User: My target is a PaaI family thioesterase from a Solirubrobacterales bacterium: MALVHHELCFGCGRTNLFGLLLELEASRPGGLTGRCFLKQDHQGPERGTAHDGVISAAVSDAMALACGPGAMARELHVELLGTAPVGTFLEIEAELAQGGEPSQPDAGELIQAVATASAEGRLVARARGVYGLPEPG
The starting design is an 82-residue minibinder: DKYLGLLAGGNRFYIRLDEDGNVEILYEREDEDEPIDIDKILEIAREKLELYKKYNPEFFSEEDIERILEKIEEILEEVANQ

This is the structural model for those sequences.
Amino acid sequence: MALVHHELCFGCGRTNLFGLLLELEASRPGGLTGRCFLKQDHQGPERGTAHDGVISAAVSDAMALACGPGAMARELHVELLGTAPVGTFLEIEAELAQGGEPSQPDAGELIQAVATASAEGRLVARARGVYGLPEPG
Amino acid sequence: DKYLGLLAGGNRFYIRLDEDGNVEILYEREDEDEPIDIDKILEIAREKLELYKKYNPEFFSEEDIERILEKIEEILEEVANQ
Repeated sequence: MALVHHELCFGCGRTNLFGLLLELEASRPGGLTGRCFLKQDHQGPERGTAHDGVISAAVSDAMALACGPGAMARELHVELLGTAPVGTFLEIEAELAQGGEPSQPDAGELIQAVATASAEGRLVARARGVYGLPEPG
Repeated sequence: DKYLGLLAGGNRFYIRLDEDGNVEILYEREDEDEPIDIDKILEIAREKLELYKKYNPEFFSEEDIERILEKIEEILEEVANQ
């Protein structure tokens, strides 16, 4: 199964020259592992380091893909624990959260996912997201 | 230094161009069983690099593009000969 939203997605789009070109693969049921190369256009306010929004987009994209096709973010929480230099790989781990989150009784459901981002072996971000899935047609 | 990433089909190129014009590329194939079409990969890569230069003209020159493409071709020829 292709782990891509669409060709111009900022996170995983294969033709988006300015995007992250996230390279993701299944690591276990409900889990994804992958990475993206941090480019000069991904800099934030500190020269030579990735923008916090870039870090956030990477983890959000991975969590959405872990939740499945058409997952729509309802909440995104990102704890920024460090910085990532451009010219390096940002390593991503994402997985579905297991737990007692209440299930909605209607046709739509909410799924929680978590993720981490690391650069050069250092934890850069920890994230949690809540996603809604589309109803079967 | 200038850092780029581009994808041509299943061919990934992570590129560093330094101030002296040296090009370093990490090349990865998504499927090592797919044949390497060097001419097609170079055509796609040139198109993407020209587009990147169009949107970032102060960062890349035509000389930079040619250096990158020469390095890509060198890498692809080495892999195709294995």
How does it sit on the target?

Model: Its first strand pairs with the backbone of target Q40 through Y3. Binder Y3, Y14 and L26 cover a patch around target F37 and F89, while binder Y52 and Y55, on a helix, meet the target loop bearing L17 and F18. Binder E28 and E30 form salt bridges with target R35 and R14, respectively. All structures and outcomes here, however plausible, are computed rather than measured.

User: What do the replacements K2V and L7I do?

Model: This candidate ranks better and becomes the baseline. Binder I7 keeps leucine's contact with target R14 and also reaches L21, while position 2 still only grazes target Q40. Binder K48 gains contact with target L17, and binder G9 loses a hydrogen bond to target R14. The added nonpolar packing may help, though neither replacement is tested alone.

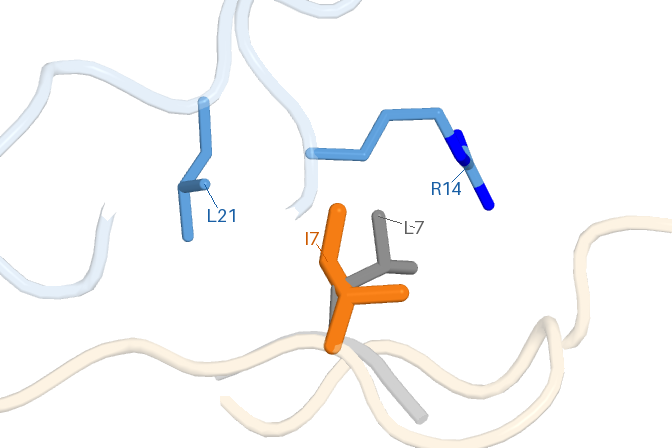
L7I is shown beside target R14 and L21, with the old side chain gray, the new one orange and target residues blue. The close-ups each come from a single predicted structure, whose polar contacts are dashed; some don't hold up in repeat predictions, and the text doesn't count them.

User: What about V2H with I15F?

Model: The ranking is about level, so the baseline stays. Histidine rests more fully against target Q40, but position 15 still hardly reaches target F37, and binder K48 leaves target L17. The gain and loss may cancel.

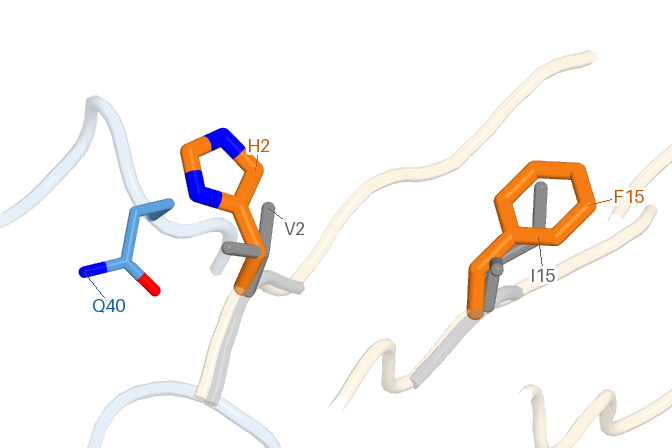
V2H and I15F appear with target Q40.

User: And Y3N with G10W?

Model: This ranks about the same and is not kept. Asparagine preserves the backbone pairing with target Q40 and adds hydrogen bonds to it, but loses target V86. Tryptophan lies against target R14, and binder G9 and R16 gain hydrogen bonds. These additions may offset losing the tyrosine ring.

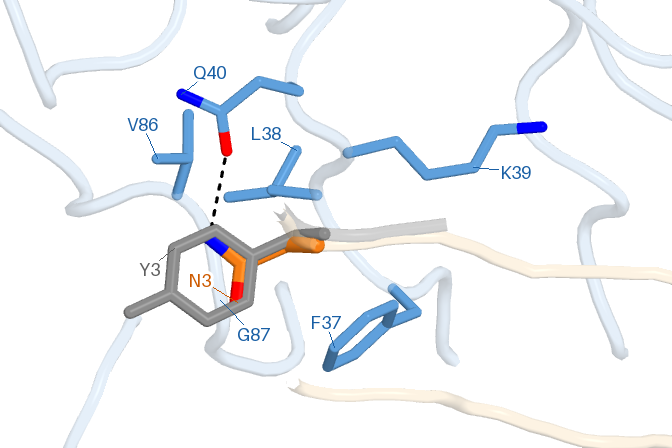
Y3N is shown near target F37, Q40, V86 and G87.

User: How do L4I and G5F fare?

Model: They rank far worse, with no reliable placement on the target. Binder L4 and G5 only skim the surface near target K39 in the baseline. A phenyl ring may not fit where glycine sits, but that is an inference.

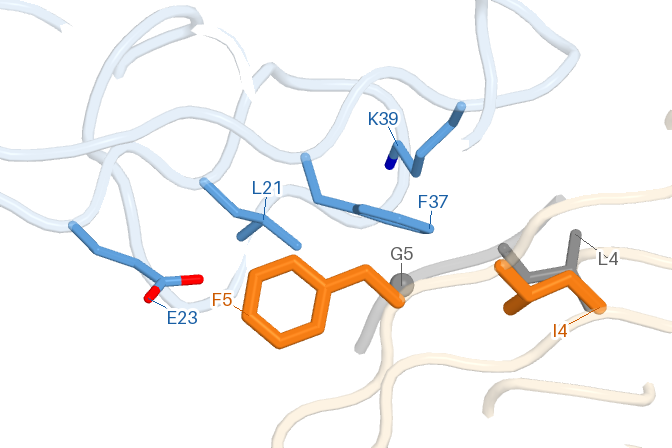
G5F and L4I appear with target L21, E23, F37 and K39.

User: What happens with Y14F and E28S?

Model: The candidate ranks far worse, and its position is uncertain. Phenylalanine lacks the hydroxyl that bonds to target E23, and serine cannot make the salt bridge to target R35. Either loss could be responsible.

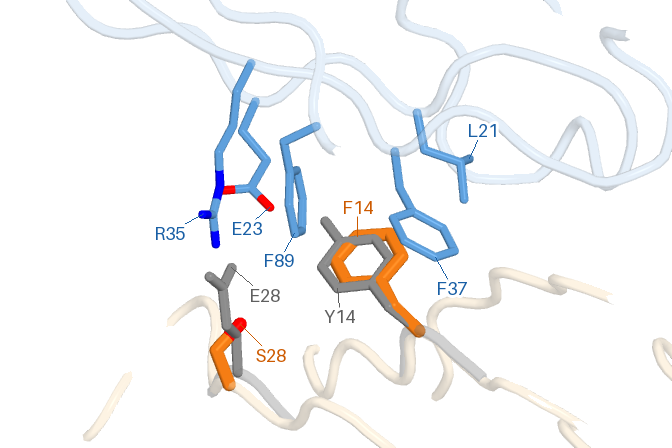
Y14F and E28S are laid onto the earlier pose beside target E23, R35, F37 and F89.

User: And Y14Q with E28A?

Model: Again the ranking is far worse, without a dependable bound arrangement. Glutamine can hydrogen-bond but has no ring to lay against target F37 and F89, while alanine removes the charge facing target R35. The two effects remain entangled.

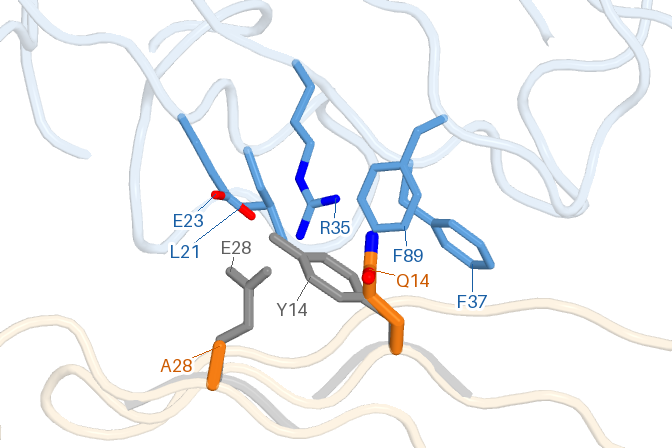
Y14Q and E28A are overlaid on the earlier pose near target E23, R35, F37 and F89.

User: What comes of D33G and F59Y?

Model: They rank better, and both enter the baseline. Binder Y59 settles against target Q40, where phenylalanine has no lasting contact, although binder Y52 loses its hydrogen bond to target D41. Tyrosine's more polar ring may suit this polar edge. Position 33 makes no steady contact either way, but an effect on its loop is possible.

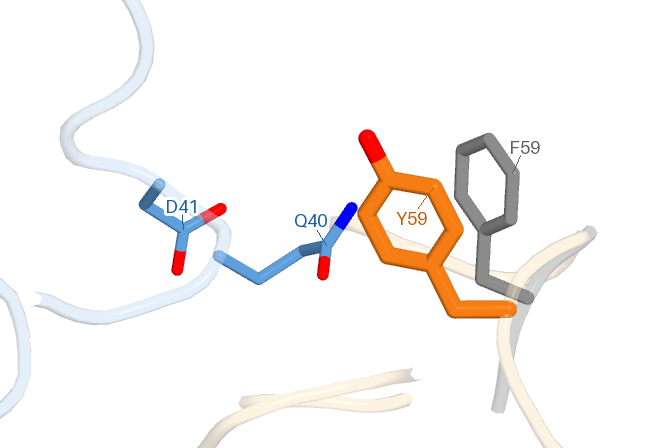
F59Y is shown with target Q40 and D41.

User: How about E30W and K48H?

Model: That pair ranks far worse, leaving no trustworthy model of the complex. Tryptophan removes the acid paired with target R14, and histidine replaces the flexible lysine chain lying on target L17. The missing salt bridge is a plausible cause, though not an isolated one.

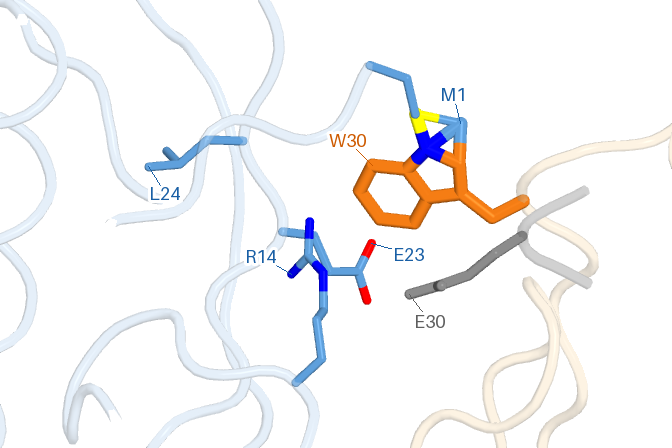
E30W appears with target M1, R14, E23 and L24.

User: What if I15F comes with E28K?

Model: It ranks far worse and cannot be placed with confidence. Lysine puts a positive charge where glutamate pairs with target R35, suggesting repulsion. Since I15F is tolerated alongside V2H, E28K is the likelier cause.

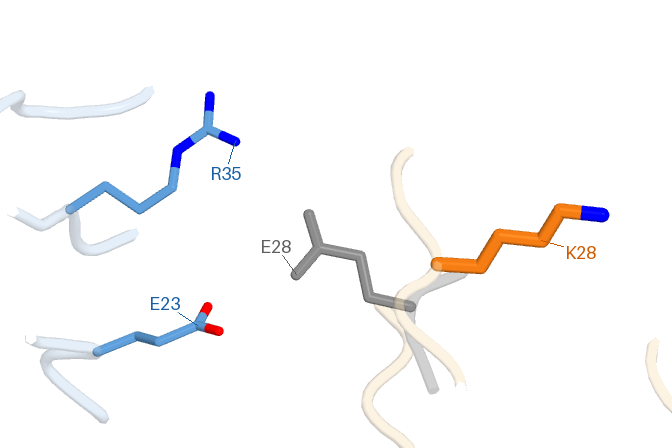
E28K is shown beside target E23 and R35.

User: And Y14W with L51I?

Model: This candidate ranks worse. Tryptophan still covers target F37 and F89 and adds L21, but loses the hydrogen bond to target E23. Isoleucine keeps target L17 and adds F18. Extra packing apparently does not make up for the lost bond or altered shapes.

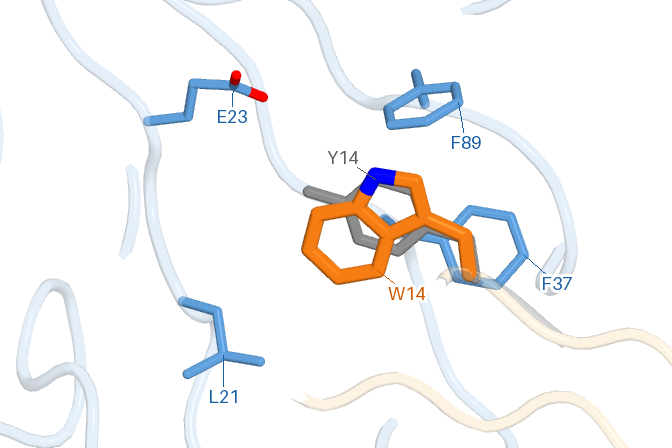
Y14W appears among target L21, E23, F37 and F89.

User: What do Y3Q and I15L give?

Model: A far worse ranking. Glutamine retains tyrosine's partners, including the backbone pairing with target Q40, and position 15 still just brushes target F37. Binder R16 even gains a hydrogen bond to target G87. The contacts do not explain the drop.

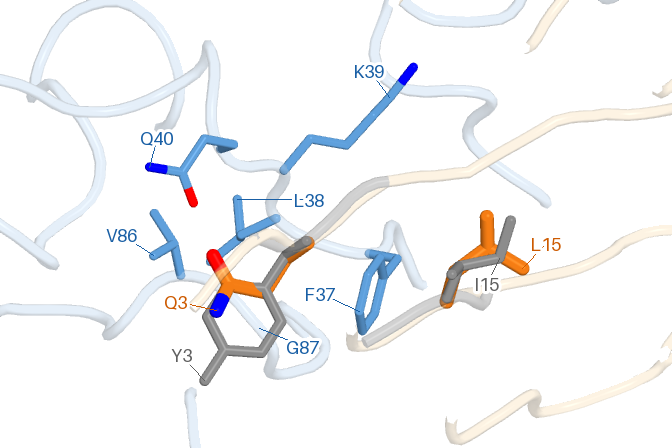
Y3Q and I15L are shown near target F37, K39, Q40 and V86.

User: How does I7V with I15V compare?

Model: It ranks worse. Both valines keep the same partners, target R14 and L21 for position 7 and faintly F37 for position 15, and binder Y52 regains its bond to target D41. Each side chain loses a carbon, so looser packing at the interface or within the binder is possible.

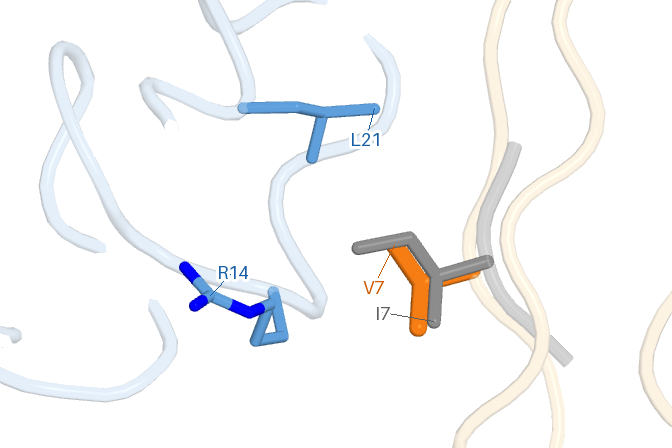
I7V appears beside target R14 and L21.

User: What about Y3D and Y52W?

Model: Together they rank far worse. Aspartate keeps the backbone pairing but loses packing on target K39 and V86, and brings a charge beside target F37. Tryptophan trades hydrogen bonds to target L17 and K39 for one to D41, and binder K48 slips off target L17. Either replacement could be costly.

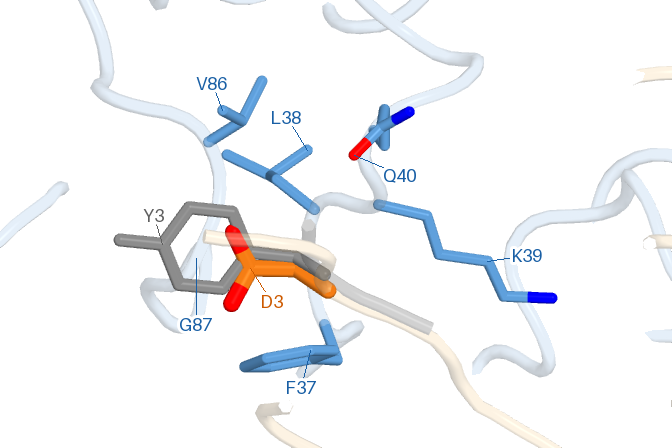
Y3D is shown with target F37, K39, Q40 and V86.

User: And R12M with L26A?

Model: These rank far worse, and no convincing pose emerges. Methionine cannot reproduce arginine's hydrogen bond to the backbone of target L21, and alanine is probably too short to reach target F89. Removing a positive charge near target R14 evidently does not compensate.

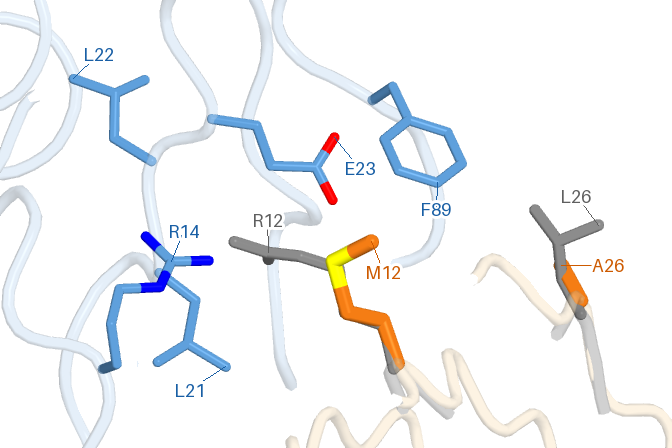
R12M and L26A appear with target R14, L21, E23 and F89.

User: What is the effect of D39E and N56M?

Model: The candidate ranks better, making it the new baseline. Asparagine only grazes target F18 and D41, whereas the longer, flexible methionine lies along target Q40 and D41. Binder Y3 adds a hydrogen bond to target Q40 while losing contact with K39. Position 39 of the binder has no steady contact, so N56M is the more visible explanation, though unproven.

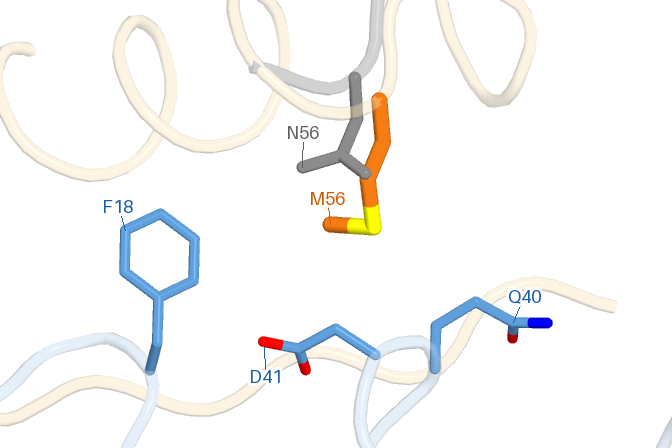
N56M is shown near target F18, Q40 and D41.

User: How do G5N and L26F do?

Model: They rank far worse. Asparagine presses against target F37 and K39, and binder Y52 loses its hydrogen bond to that lysine. Phenylalanine, despite its size, loses leucine's contact with target F89. Crowding at position 5 would fit the G5F result too, but both candidates carry another replacement.

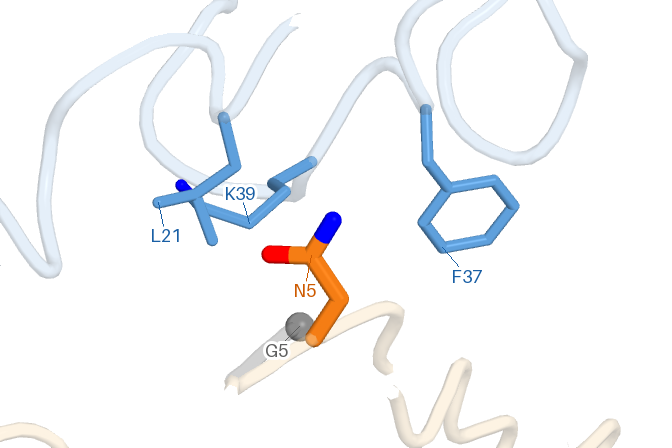
G5N appears with target L21, F37 and K39.

User: What about K48N with F60I?

Model: The ranking hardly moves, and the baseline stands. Asparagine maintains contact with target L17, suggesting that lysine's charge is dispensable. Position 60 still has no regular target partner, and binder M56 loses contact with target Q40.

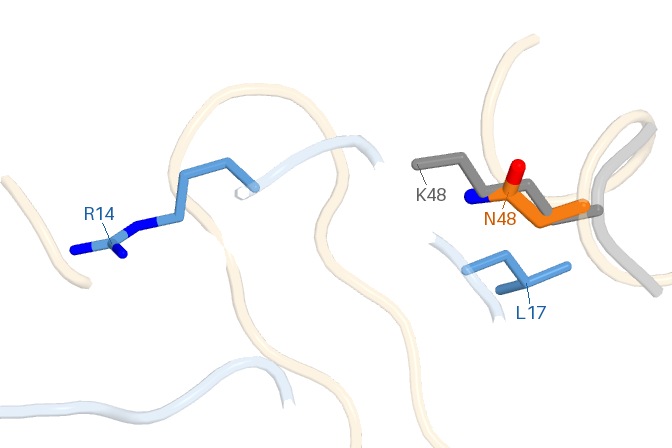
K48N is shown beside target R14 and L17.

User: And K48E with Y52V?

Model: This one ranks far worse. Glutamate still meets target L17, and valine still meets L17 and F18, but tyrosine's hydrogen bonds to target L17 and K39 vanish. Binder Y3 and M56 also each lose a contact with target Q40. Losing tyrosine may loosen the region, though the charge reversal could contribute.

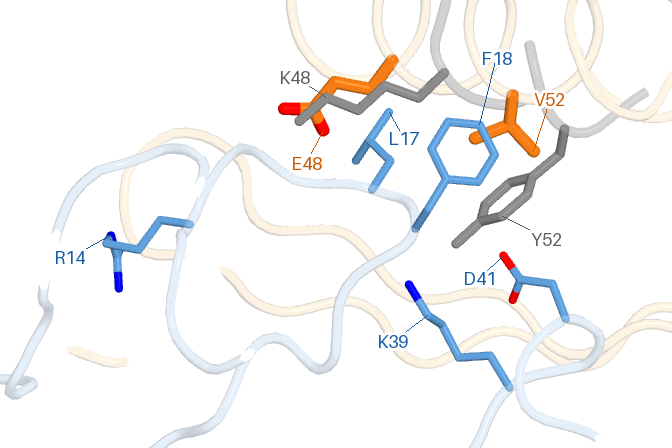
Y52V and K48E appear with target L17, F18, K39 and D41.

User: What happens with R12F and Y55I?

Model: The pair ranks far worse. Phenylalanine touches target R14 and E23 but cannot bond to the backbone of target L21, and binder E30 loses its packing against target R14. Isoleucine still meets target F18, without an aromatic ring. As with R12M, the missing hydrogen bond may matter.

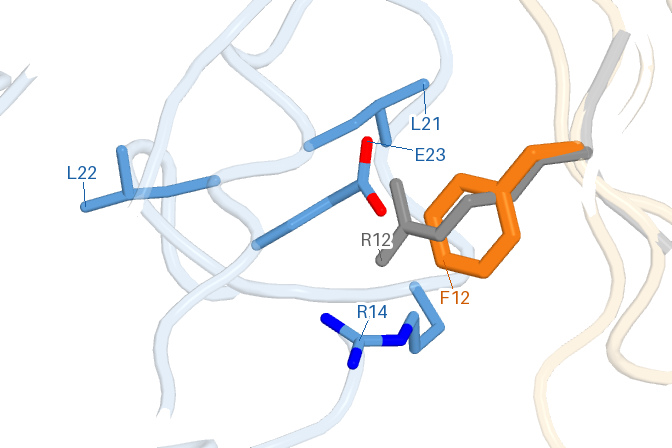
R12F is shown among target R14, L21, L22 and E23.

User: Which design is best overall?

Model: The baseline carrying K2V, L7I, D33G, F59Y, D39E and N56M ranks far better than the start and has a confidently predicted interface: DVYLGLIAGGNRFYIRLDEDGNVEILYEREDEGEPIDIEKILEIAREKLELYKKYMPEYFSEEDIERILEKIEEILEEVANQ

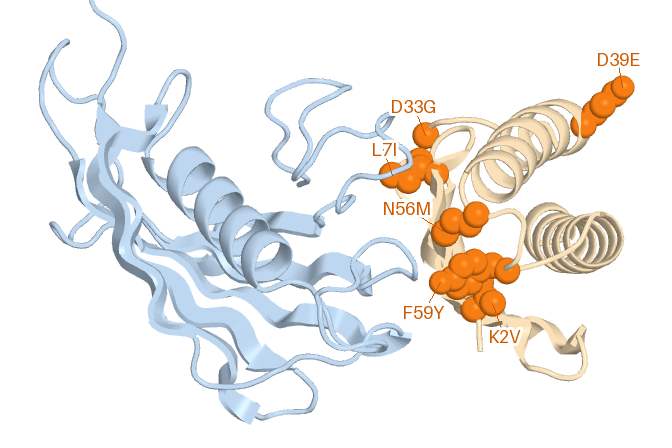
The final complex shows the target in pale blue and the binder in pale orange, with side chains that differ from the start as orange spheres.

User: So what does this target want from a binder?

Model: The predictions favor nonpolar packing bordered by specific polar partners, although paired replacements leave individual contributions uncertain.

On the binder's strands, they favor backbone pairing between position 3 and target Q40, glycine at 5, and isoleucine at 7 against target R14 and L21. Tyrosine suits position 3, with asparagine tolerated alongside G10W. Arginine at 12 bonds to the target's backbone, tyrosine at 14 combines a ring for target F37 and F89 with a hydroxyl for E23, and leucine at 26 covers target F89. Glutamates at 28 and 30 match target R35 and R14.

On the helix and following loop, they favor tyrosines at 52 and 55 over the target's L17 and F18 loop, plus methionine at 56 and tyrosine at 59 beside target Q40.

The predictions argue against removing the two acids, adding bulk at 5, shortening the isoleucines at 7 and 15 together, or trading the hydrogen bonds at 12, 14 and 52 for packing. Candidates that rank better keep those residues and add contacts around them.